The target is a DUF3224 domain-containing protein from Eubacteriales.

Target sequence: MVDGKYSIVMQTPMGPVNGTLTLKTDGERLSGILEAMGGRHPFTGGTVRGDECTFTSVFQTPLGKIQLSVKGLIQGDAFRATARTQMGVITALGKRVHSGGQRKG

Starting nanobody, the binder, numbered sequentially rather than by an antibody scheme: QVQLQESGGGLEQPGGSLRLSCATSGVLFFIRELGWYRQAPGKQRELVATFLSGGRIEYADFVEGRFTISRDNAKNTVYLQMNGLRPEDTAVYYCHAAFRFSTSGRRYDYWGQGTQVTVSS

This is the structural model for those sequences.
Amino acid sequence: MVDGKYSIVMQTPMGPVNGTLTLKTDGERLSGILEAMGGRHPFTGGTVRGDECTFTSVFQTPLGKIQLSVKGLIQGDAFRATARTQMGVITALGKRVHSGGQRKG
Amino acid sequence: QVQLQESGGGLEQPGGSLRLSCATSGVLFFIRELGWYRQAPGKQRELVATFLSGGRIEYADFVEGRFTISRDNAKNTVYLQMNGLRPEDTAVYYCHAAFRFSTSGRRYDYWGQGTQVTVSS
Repeated sequence: MVDGKYSIVMQTPMGPVNGTLTLKTDGERLSGILEAMGGRHPFTGGTVRGDECTFTSVFQTPLGKIQLSVKGLIQGDAFRATARTQMGVITALGKRVHSGGQRKG
Repeated sequence: QVQLQESGGGLEQPGGSLRLSCATSGVLFFIRELGWYRQAPGKQRELVATFLSGGRIEYADFVEGRFTISRDNAKNTVYLQMNGLRPEDTAVYYCHAAFRFSTSGRRYDYWGQGTQVTVSS
């Protein structure tokens, strides 16, 4: 089950960026929200199959839409993904955020 | 949608200081350049200072150590600290961001509205 909230680090051309990724499924359909760099980036139309997920996100530029294609893998609490566009590739690593508190120490 | 909004311009005396800020919105995960250009009346727009991919910084020769570029990734903001201001620094200062397409190397630029810096006698 891939549904949940993940704390992630994205490796961008300008350096690492922290974010929060929330994933939700409806059958094999995947949607979610990426919160990073002071913004919210919802997406729909993804697919989940076992531990593997794919999804597309679109962002606007003055010359038109740029399509983002993401392939992800979730194994236990670990999240890994590669996002591809004609402007380059971003990799992300992260972990599931649990509602219980962590022990201090 | 990407927008860049400059602030911090104004009137200063020679030798004075200003701090320019540029807030970015519409989040540019794939930007490769983020920085400042300027344009004086009747002149072409010219680089002042910019961050490049890999954390490199480039300054124009005329800066001569007087200006410092910095950024706050958490607020998605870039700054230009301008010290030792001269009348020749009078210009509209523009925030700039750029993408490059990885397959072609083609460049794609975004510009802010600009903020006026005026250095008097």

The structures described here and the effect of every sequence change are computed predictions, not measurements.

## Mutant 1: V27I/F30I/R100K

In the binder's CDR1, V27 rests against target M37 and H41, while F30 covers target T85, M87, G88, V89 and I90. R100, in CDR3, only grazes target M87. Together, the three mutations are predicted to hurt binding badly, and the starting design remains the running best.

The mutant has no reliable modelled position on the target. Loss of the broad F30 ring is a plausible cause, since isoleucine is smaller and branches close to the backbone, but the three effects cannot be separated.

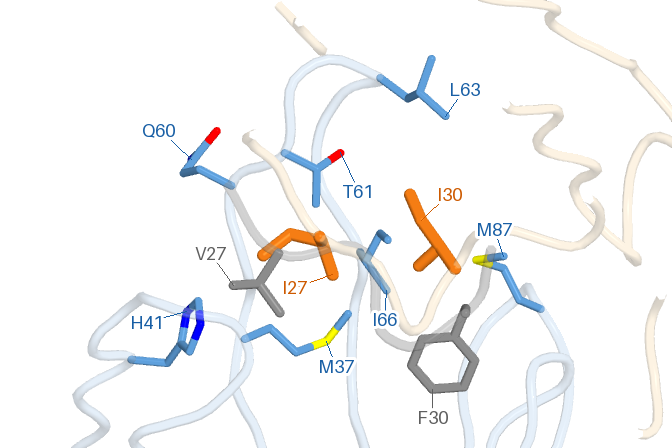
F30I and V27I near target M37, H41 and M87, with old side chains in gray, new ones in orange and target residues in blue. Only one of the repeated predictions is pictured each time, with dashes for its possible hydrogen bonds; some don't hold up in repeat predictions, and the text doesn't count them.

## Mutant 2: S53T/F101I/S102T

The binder's S53, in CDR2, lightly brushes target P13 and M14. In CDR3, F101 lies against target I66, Q86 and M87, and S102 hydrogen-bonds to the backbone of target Q86. Versus the running best, this mutant is predicted to be the stronger binder, and all three mutations are carried forward.

T53 now sits against target P13, and I101 touches target L63 and Q86. T102 keeps the hydrogen bonds to Q86 and adds contact with target M87. Threonine retains serine's hydroxyl while supplying a methyl group, which may suit these nonpolar neighbors, though no single mutation can be credited.

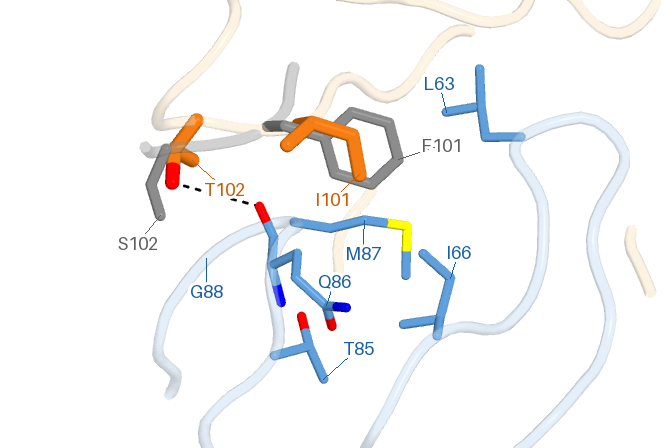
F101I and S102T beside target L63, I66, Q86 and M87.

## Mutant 3: G55Y

G55, in the binder's CDR2, makes only glancing contact with target M14. Following G55Y, the target is expected to be bound less well than by the running best, so the glycine stays.

The tyrosine reaches target G15 and P16, yet the added contact brings no net benefit. Glycine can adopt backbone angles that strain other residues, and that freedom may matter next to binder G54, whose backbone hydrogen-bonds to target P13.

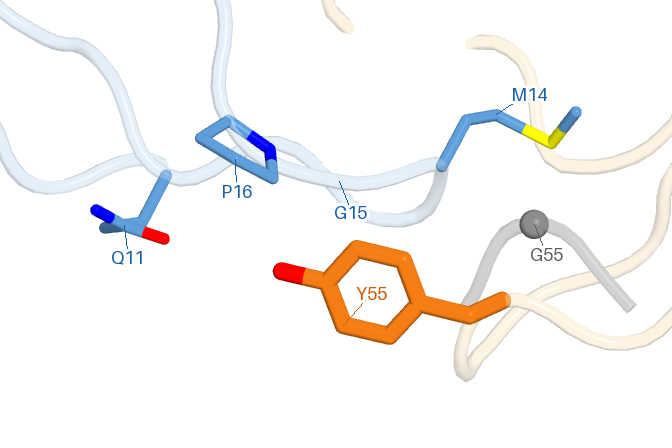
G55Y with target Q11, M14, G15 and P16.

## Mutant 4: L28P

The binder's L28 lies in CDR1 between V27 and F29, both interface residues, but itself only skims target M37. Relative to the running best, L28P makes the predicted interaction far weaker and is dropped.

No dependable complex emerges, and so small a direct contact hardly explains that. The leucine may instead support the shape of CDR1. Proline removes most of that side chain and also restricts the backbone.

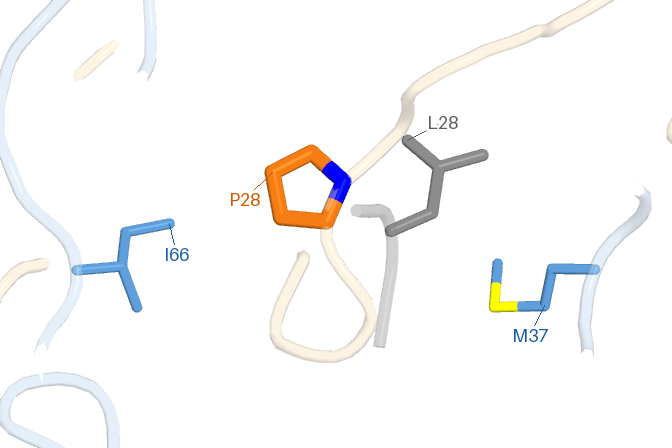
L28P with target M37 and I66.

## Mutant 5: R32P/F99R/Y108E

R32 in the binder's CDR1 leans on target P13. In CDR3, F99 meets target M87, and Y108 meets target P62 and L63. Predicted affinity falls sharply with the three mutations, and none is kept.

How the mutant would sit on the target is uncertain. Two aromatic rings give way to charged groups that are costly to bury against methionine, proline and leucine, while CDR1 trades an arginine for a rigid proline. Any of these could be responsible.

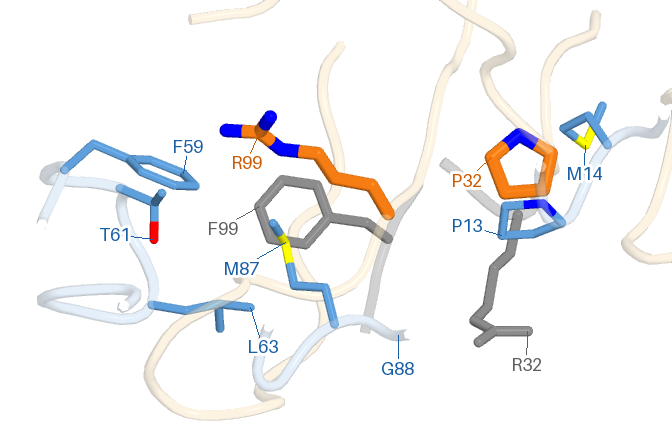
R32P and F99R overlaid on the earlier design's pose, near target P13, M14, L63 and M87.

## Mutant 6: L28E

The binder's L28, at the fringe of target M37, now becomes a glutamate. The substitution is predicted to do severe harm to binding, and the running best is unchanged.

Again the binder finds no convincing placement. Glutamate does not restrict the backbone as proline does, so the simplest reading of both mutants is that the leucine itself matters, perhaps as a hydrophobic support for CDR1.

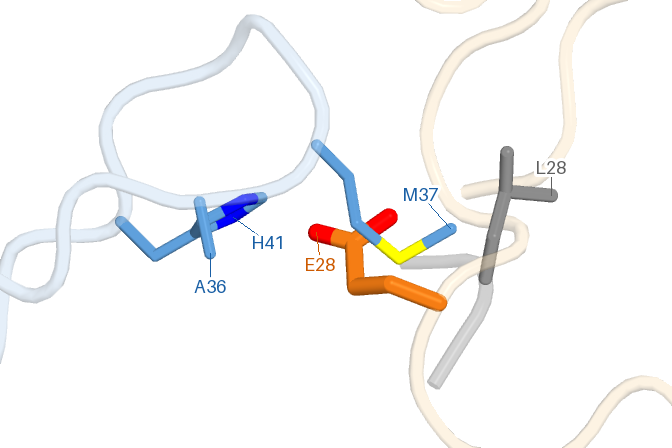
L28E overlaid on the earlier design's pose, with target A36, M37 and H41.

## Mutant 7: R107M

R107, in the binder's CDR3, has no persistent contact with the target. Versus the running best, the R107M mutant is computed to be the weaker binder and is set aside.

Methionine makes no lasting contact either, so the contacts do not account for the result. An indirect effect of the lost charge on the loop is possible.

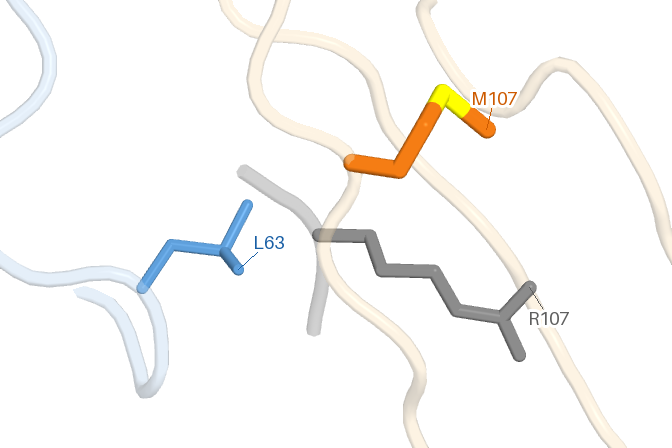
R107M with target L63.

## Mutant 8: I31P/I101S/T102S

The binder's I31, in CDR1, touches target M14. I101 lies against target L63 and Q86, while T102 hydrogen-bonds to the Q86 backbone and touches target M87. Following these mutations, the target is expected to be bound far worse than by the running best, which stays in place.

The modelled complex is too uncertain to show new contacts. Serine at 102 formed the Q86 hydrogen bonds in the starting design, so it seems the least likely cause. Suspicion falls more on the proline in CDR1 or the loss of nonpolar bulk at 101.

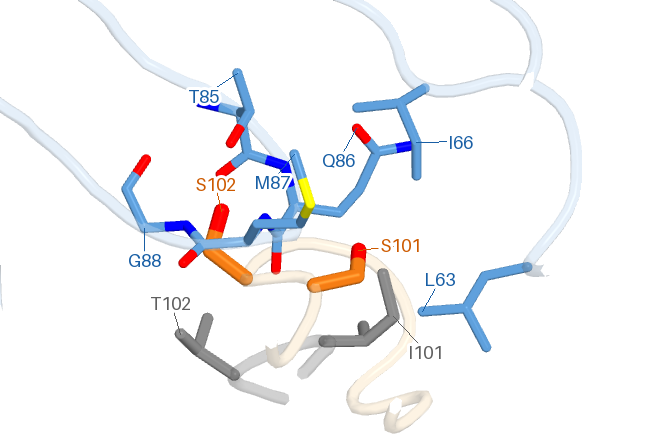
T102S and I101S overlaid on the earlier design's pose, near target L63, I66, Q86 and M87.

## Mutant 9: F51W

F51, in the binder's CDR2, presses against target M14. Relative to the running best, F51W makes the modelled interaction much weaker, and phenylalanine is retained.

The tryptophan still touches M14. Elsewhere, binder N73 gains a backbone hydrogen bond to target G38, and binder Y110 reaches target L63. These gains do not explain the decline, but their distance from the mutation suggests that the larger ring nudges the binder into a less favorable fit.

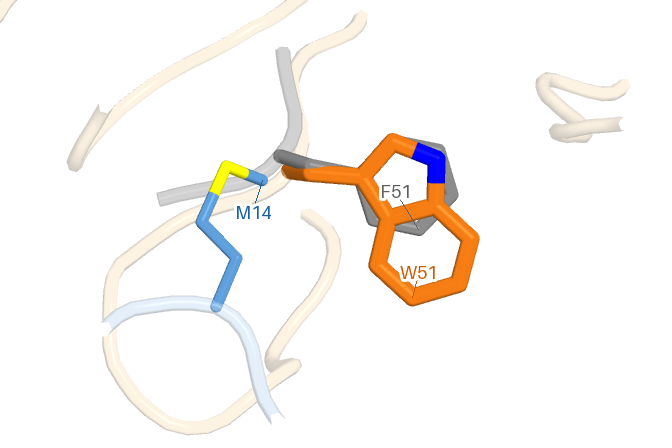
F51W against target M14.

## Mutant 10: R32M

Here the binder's R32, the CDR1 residue resting on target P13, is changed alone. Predicted affinity drops steeply, and the mutation is discarded.

No trustworthy binding arrangement is found. Methionine offers a long, flexible chain much like arginine's, but lacks the charged, hydrogen-bonding tip, so that tip probably matters. R32P removes it too, which may have contributed to the result for mutant 5.

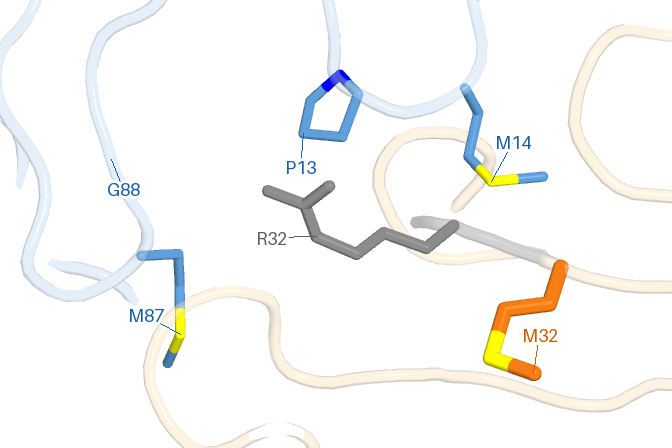
R32M among target P13, M14, M87 and G88.

## Mutant 11: Y108N

The ring of the binder's Y108, in CDR3, lies against P62 and L63 in a target loop. Y108N is predicted to hurt binding and is not carried forward.

Asparagine keeps the contact with L63 but loses P62, and binder Y110 also comes to touch L63. A small polar amide probably covers this nonpolar patch less well than an aromatic ring, whose flat face suits proline.

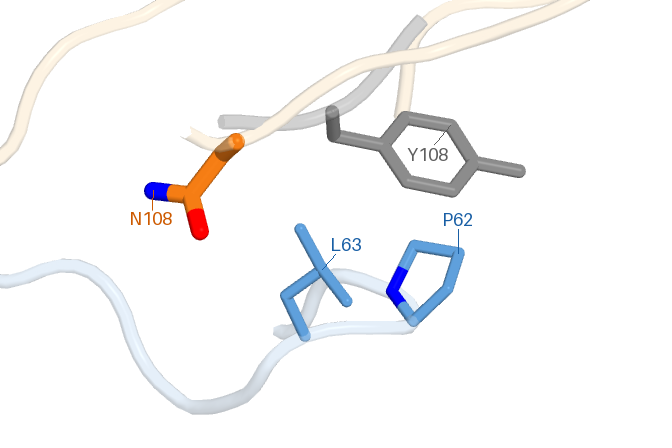
Y108N beside target P62 and L63.

## Mutant 12: F29M/I31M/L52F

The binder's F29, in CDR1, nestles among target M10, L34, A36, M37, H41 and I90. I31 touches target M14, which L52 of CDR2 only brushes. Versus the running best, this mutant is predicted to be by far the weaker binder, and it goes no further.

Its position on the target is unresolved. All three replacements are hydrophobic, so nonpolar character alone is apparently not enough. A flexible methionine may fill the F29 site less well than a rigid ring, although the other mutations could share the blame.

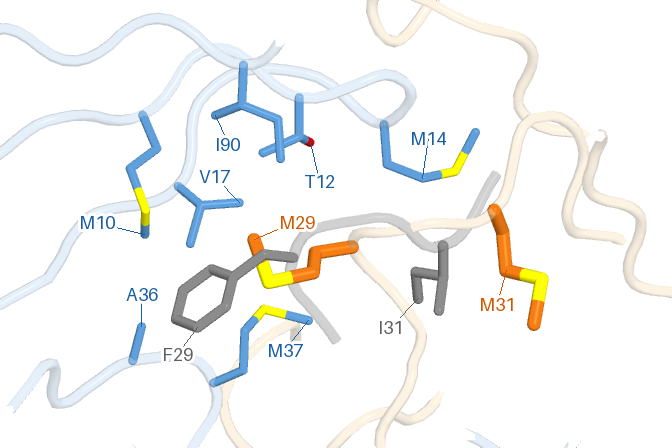
F29M and I31M near target M10, M14, A36, M37 and I90.

## Mutant 13: F29W/G54V/I101Q

The binder's F29 occupies the site around target M10, L34 and H41. G54 forms a backbone hydrogen bond with target P13, and I101 touches target L63 and Q86. Following these mutations, the target is expected to be bound much less well, so the running best stands.

No credible complex results. Tryptophan may overfill the F29 site, valine may distort the CDR2 turn, and glutamine puts a polar group beside a leucine. The combination cannot tell these possibilities apart.

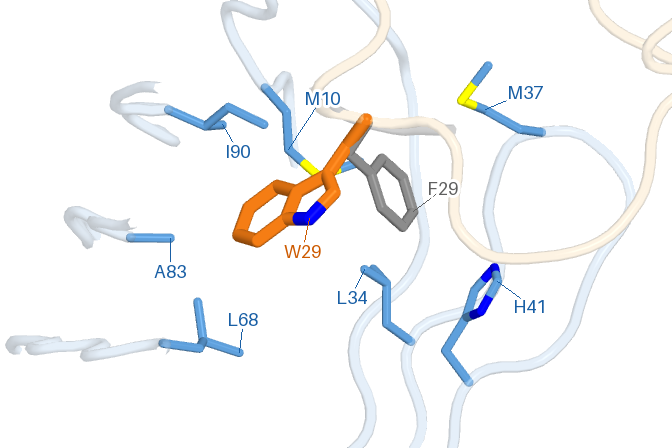
F29W overlaid on the earlier design's pose, among target M10, L34, M37, H41 and I90.

## Mutant 14: E33I

E33, at the end of the binder's CDR1, has only marginal contact with target M14. Relative to the running best, E33I makes the predicted interaction far weaker and is left behind.

The binder no longer settles into a well-defined placement. Isoleucine might seem a good partner for methionine, and the contacts offer no explanation. The glutamate may help organize the binder's own loops.

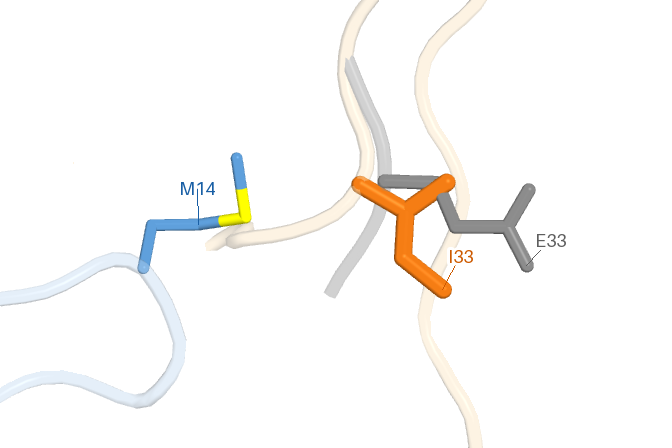
E33I overlaid on the earlier design's pose, with target M14.

## Mutant 15: Y108W

The binder's Y108, against target P62 and L63, now becomes a tryptophan. Predicted affinity rises, and this mutant becomes the running best.

W108 keeps both contacts and extends to target T61, I66 and M87. Binder F30 also gains target L68, and binder I101 gains target I66. The larger ring appears to bridge two target loops, one carrying P62 and the other M87. Together with Y108N, this suggests that the position rewards broad aromatic surface.

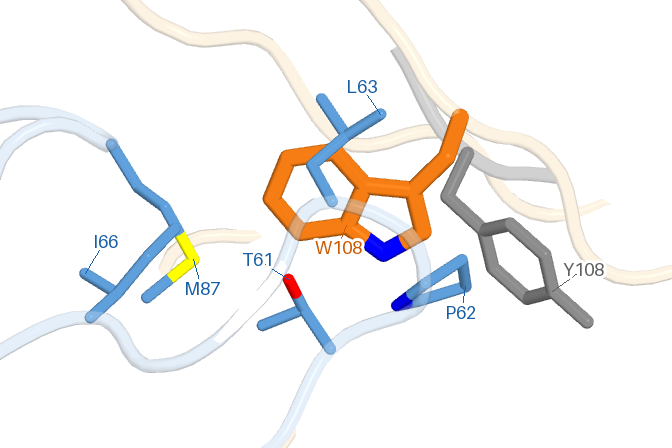
Y108W among target T61, P62, L63, I66 and M87.

## Mutant 16: I31P

The binder's I31, which touches target M14 from CDR1, is replaced on its own. I31P is predicted to damage binding greatly and is not adopted.

The mutant cannot be placed reliably on the target. Proline shortens the nonpolar reach toward M14 and removes a backbone NH between binder F30 and R32, possibly disturbing both. This mutation may have been enough to explain mutant 8.

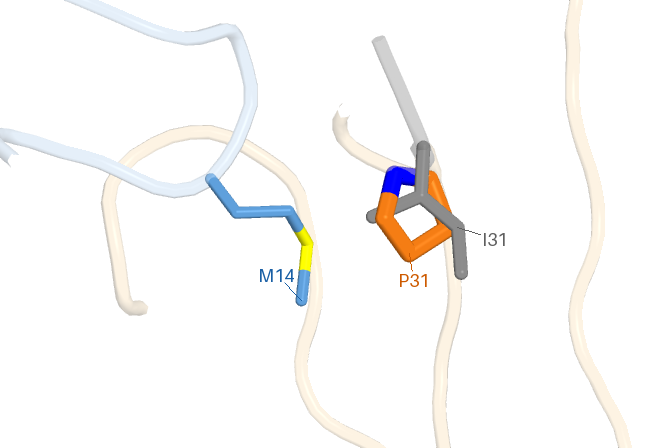
I31P overlaid on the earlier design's pose, with target M14.

## The final design

The best design overall is mutant 15, carrying S53T/F101I/S102T/Y108W. It is predicted to bind far better than the starting nanobody, with a confidently modelled interface.

Final sequence: QVQLQESGGGLEQPGGSLRLSCATSGVLFFIRELGWYRQAPGKQRELVATFLTGGRIEYADFVEGRFTISRDNAKNTVYLQMNGLRPEDTAVYYCHAAFRITTSGRRWDYWGQGTQVTVSS

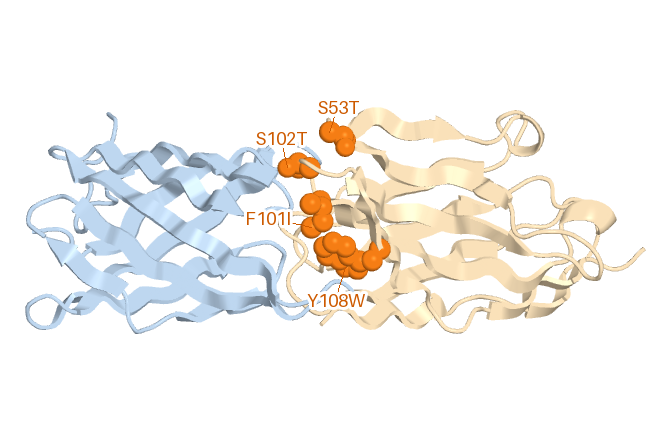
The whole final complex, with the target in pale blue, the binder in pale orange and side chains that differ from the start as orange spheres.

The predictions favor a largely hydrophobic interface, rich in aromatic rings and secured by hydrogen bonds to the target's backbone. In CDR1, binder F29 sits among target M10, L34, A36, M37 and H41, while F30 covers target L68, T85 and M87 through I90. Phenylalanine is the safest choice at both, although neither was changed alone. R32 touches target P13 and, in the final model, hydrogen-bonds to the backbone of target M87, which fits a need for its polar tip.

Around target P13 and M14, the favored binder has moderately sized nonpolar side chains at I31 and F51, threonine at 53, and glycines at 54 and 55. On the CDR3 side, it has a large aromatic at 108 for the target's T61–L63 loop, nonpolar F99 and I101 against target M87 and I66 respectively, and a threonine at 102 that hydrogen-bonds to target Q86.

The predictions argue against proline at binder positions 28 and 31, extra bulk at 51 and 55, and a small polar residue at 108. They also favor keeping L28, E33 and R107, since replacing each lowers predicted binding despite little or no direct contact with the target when it was changed.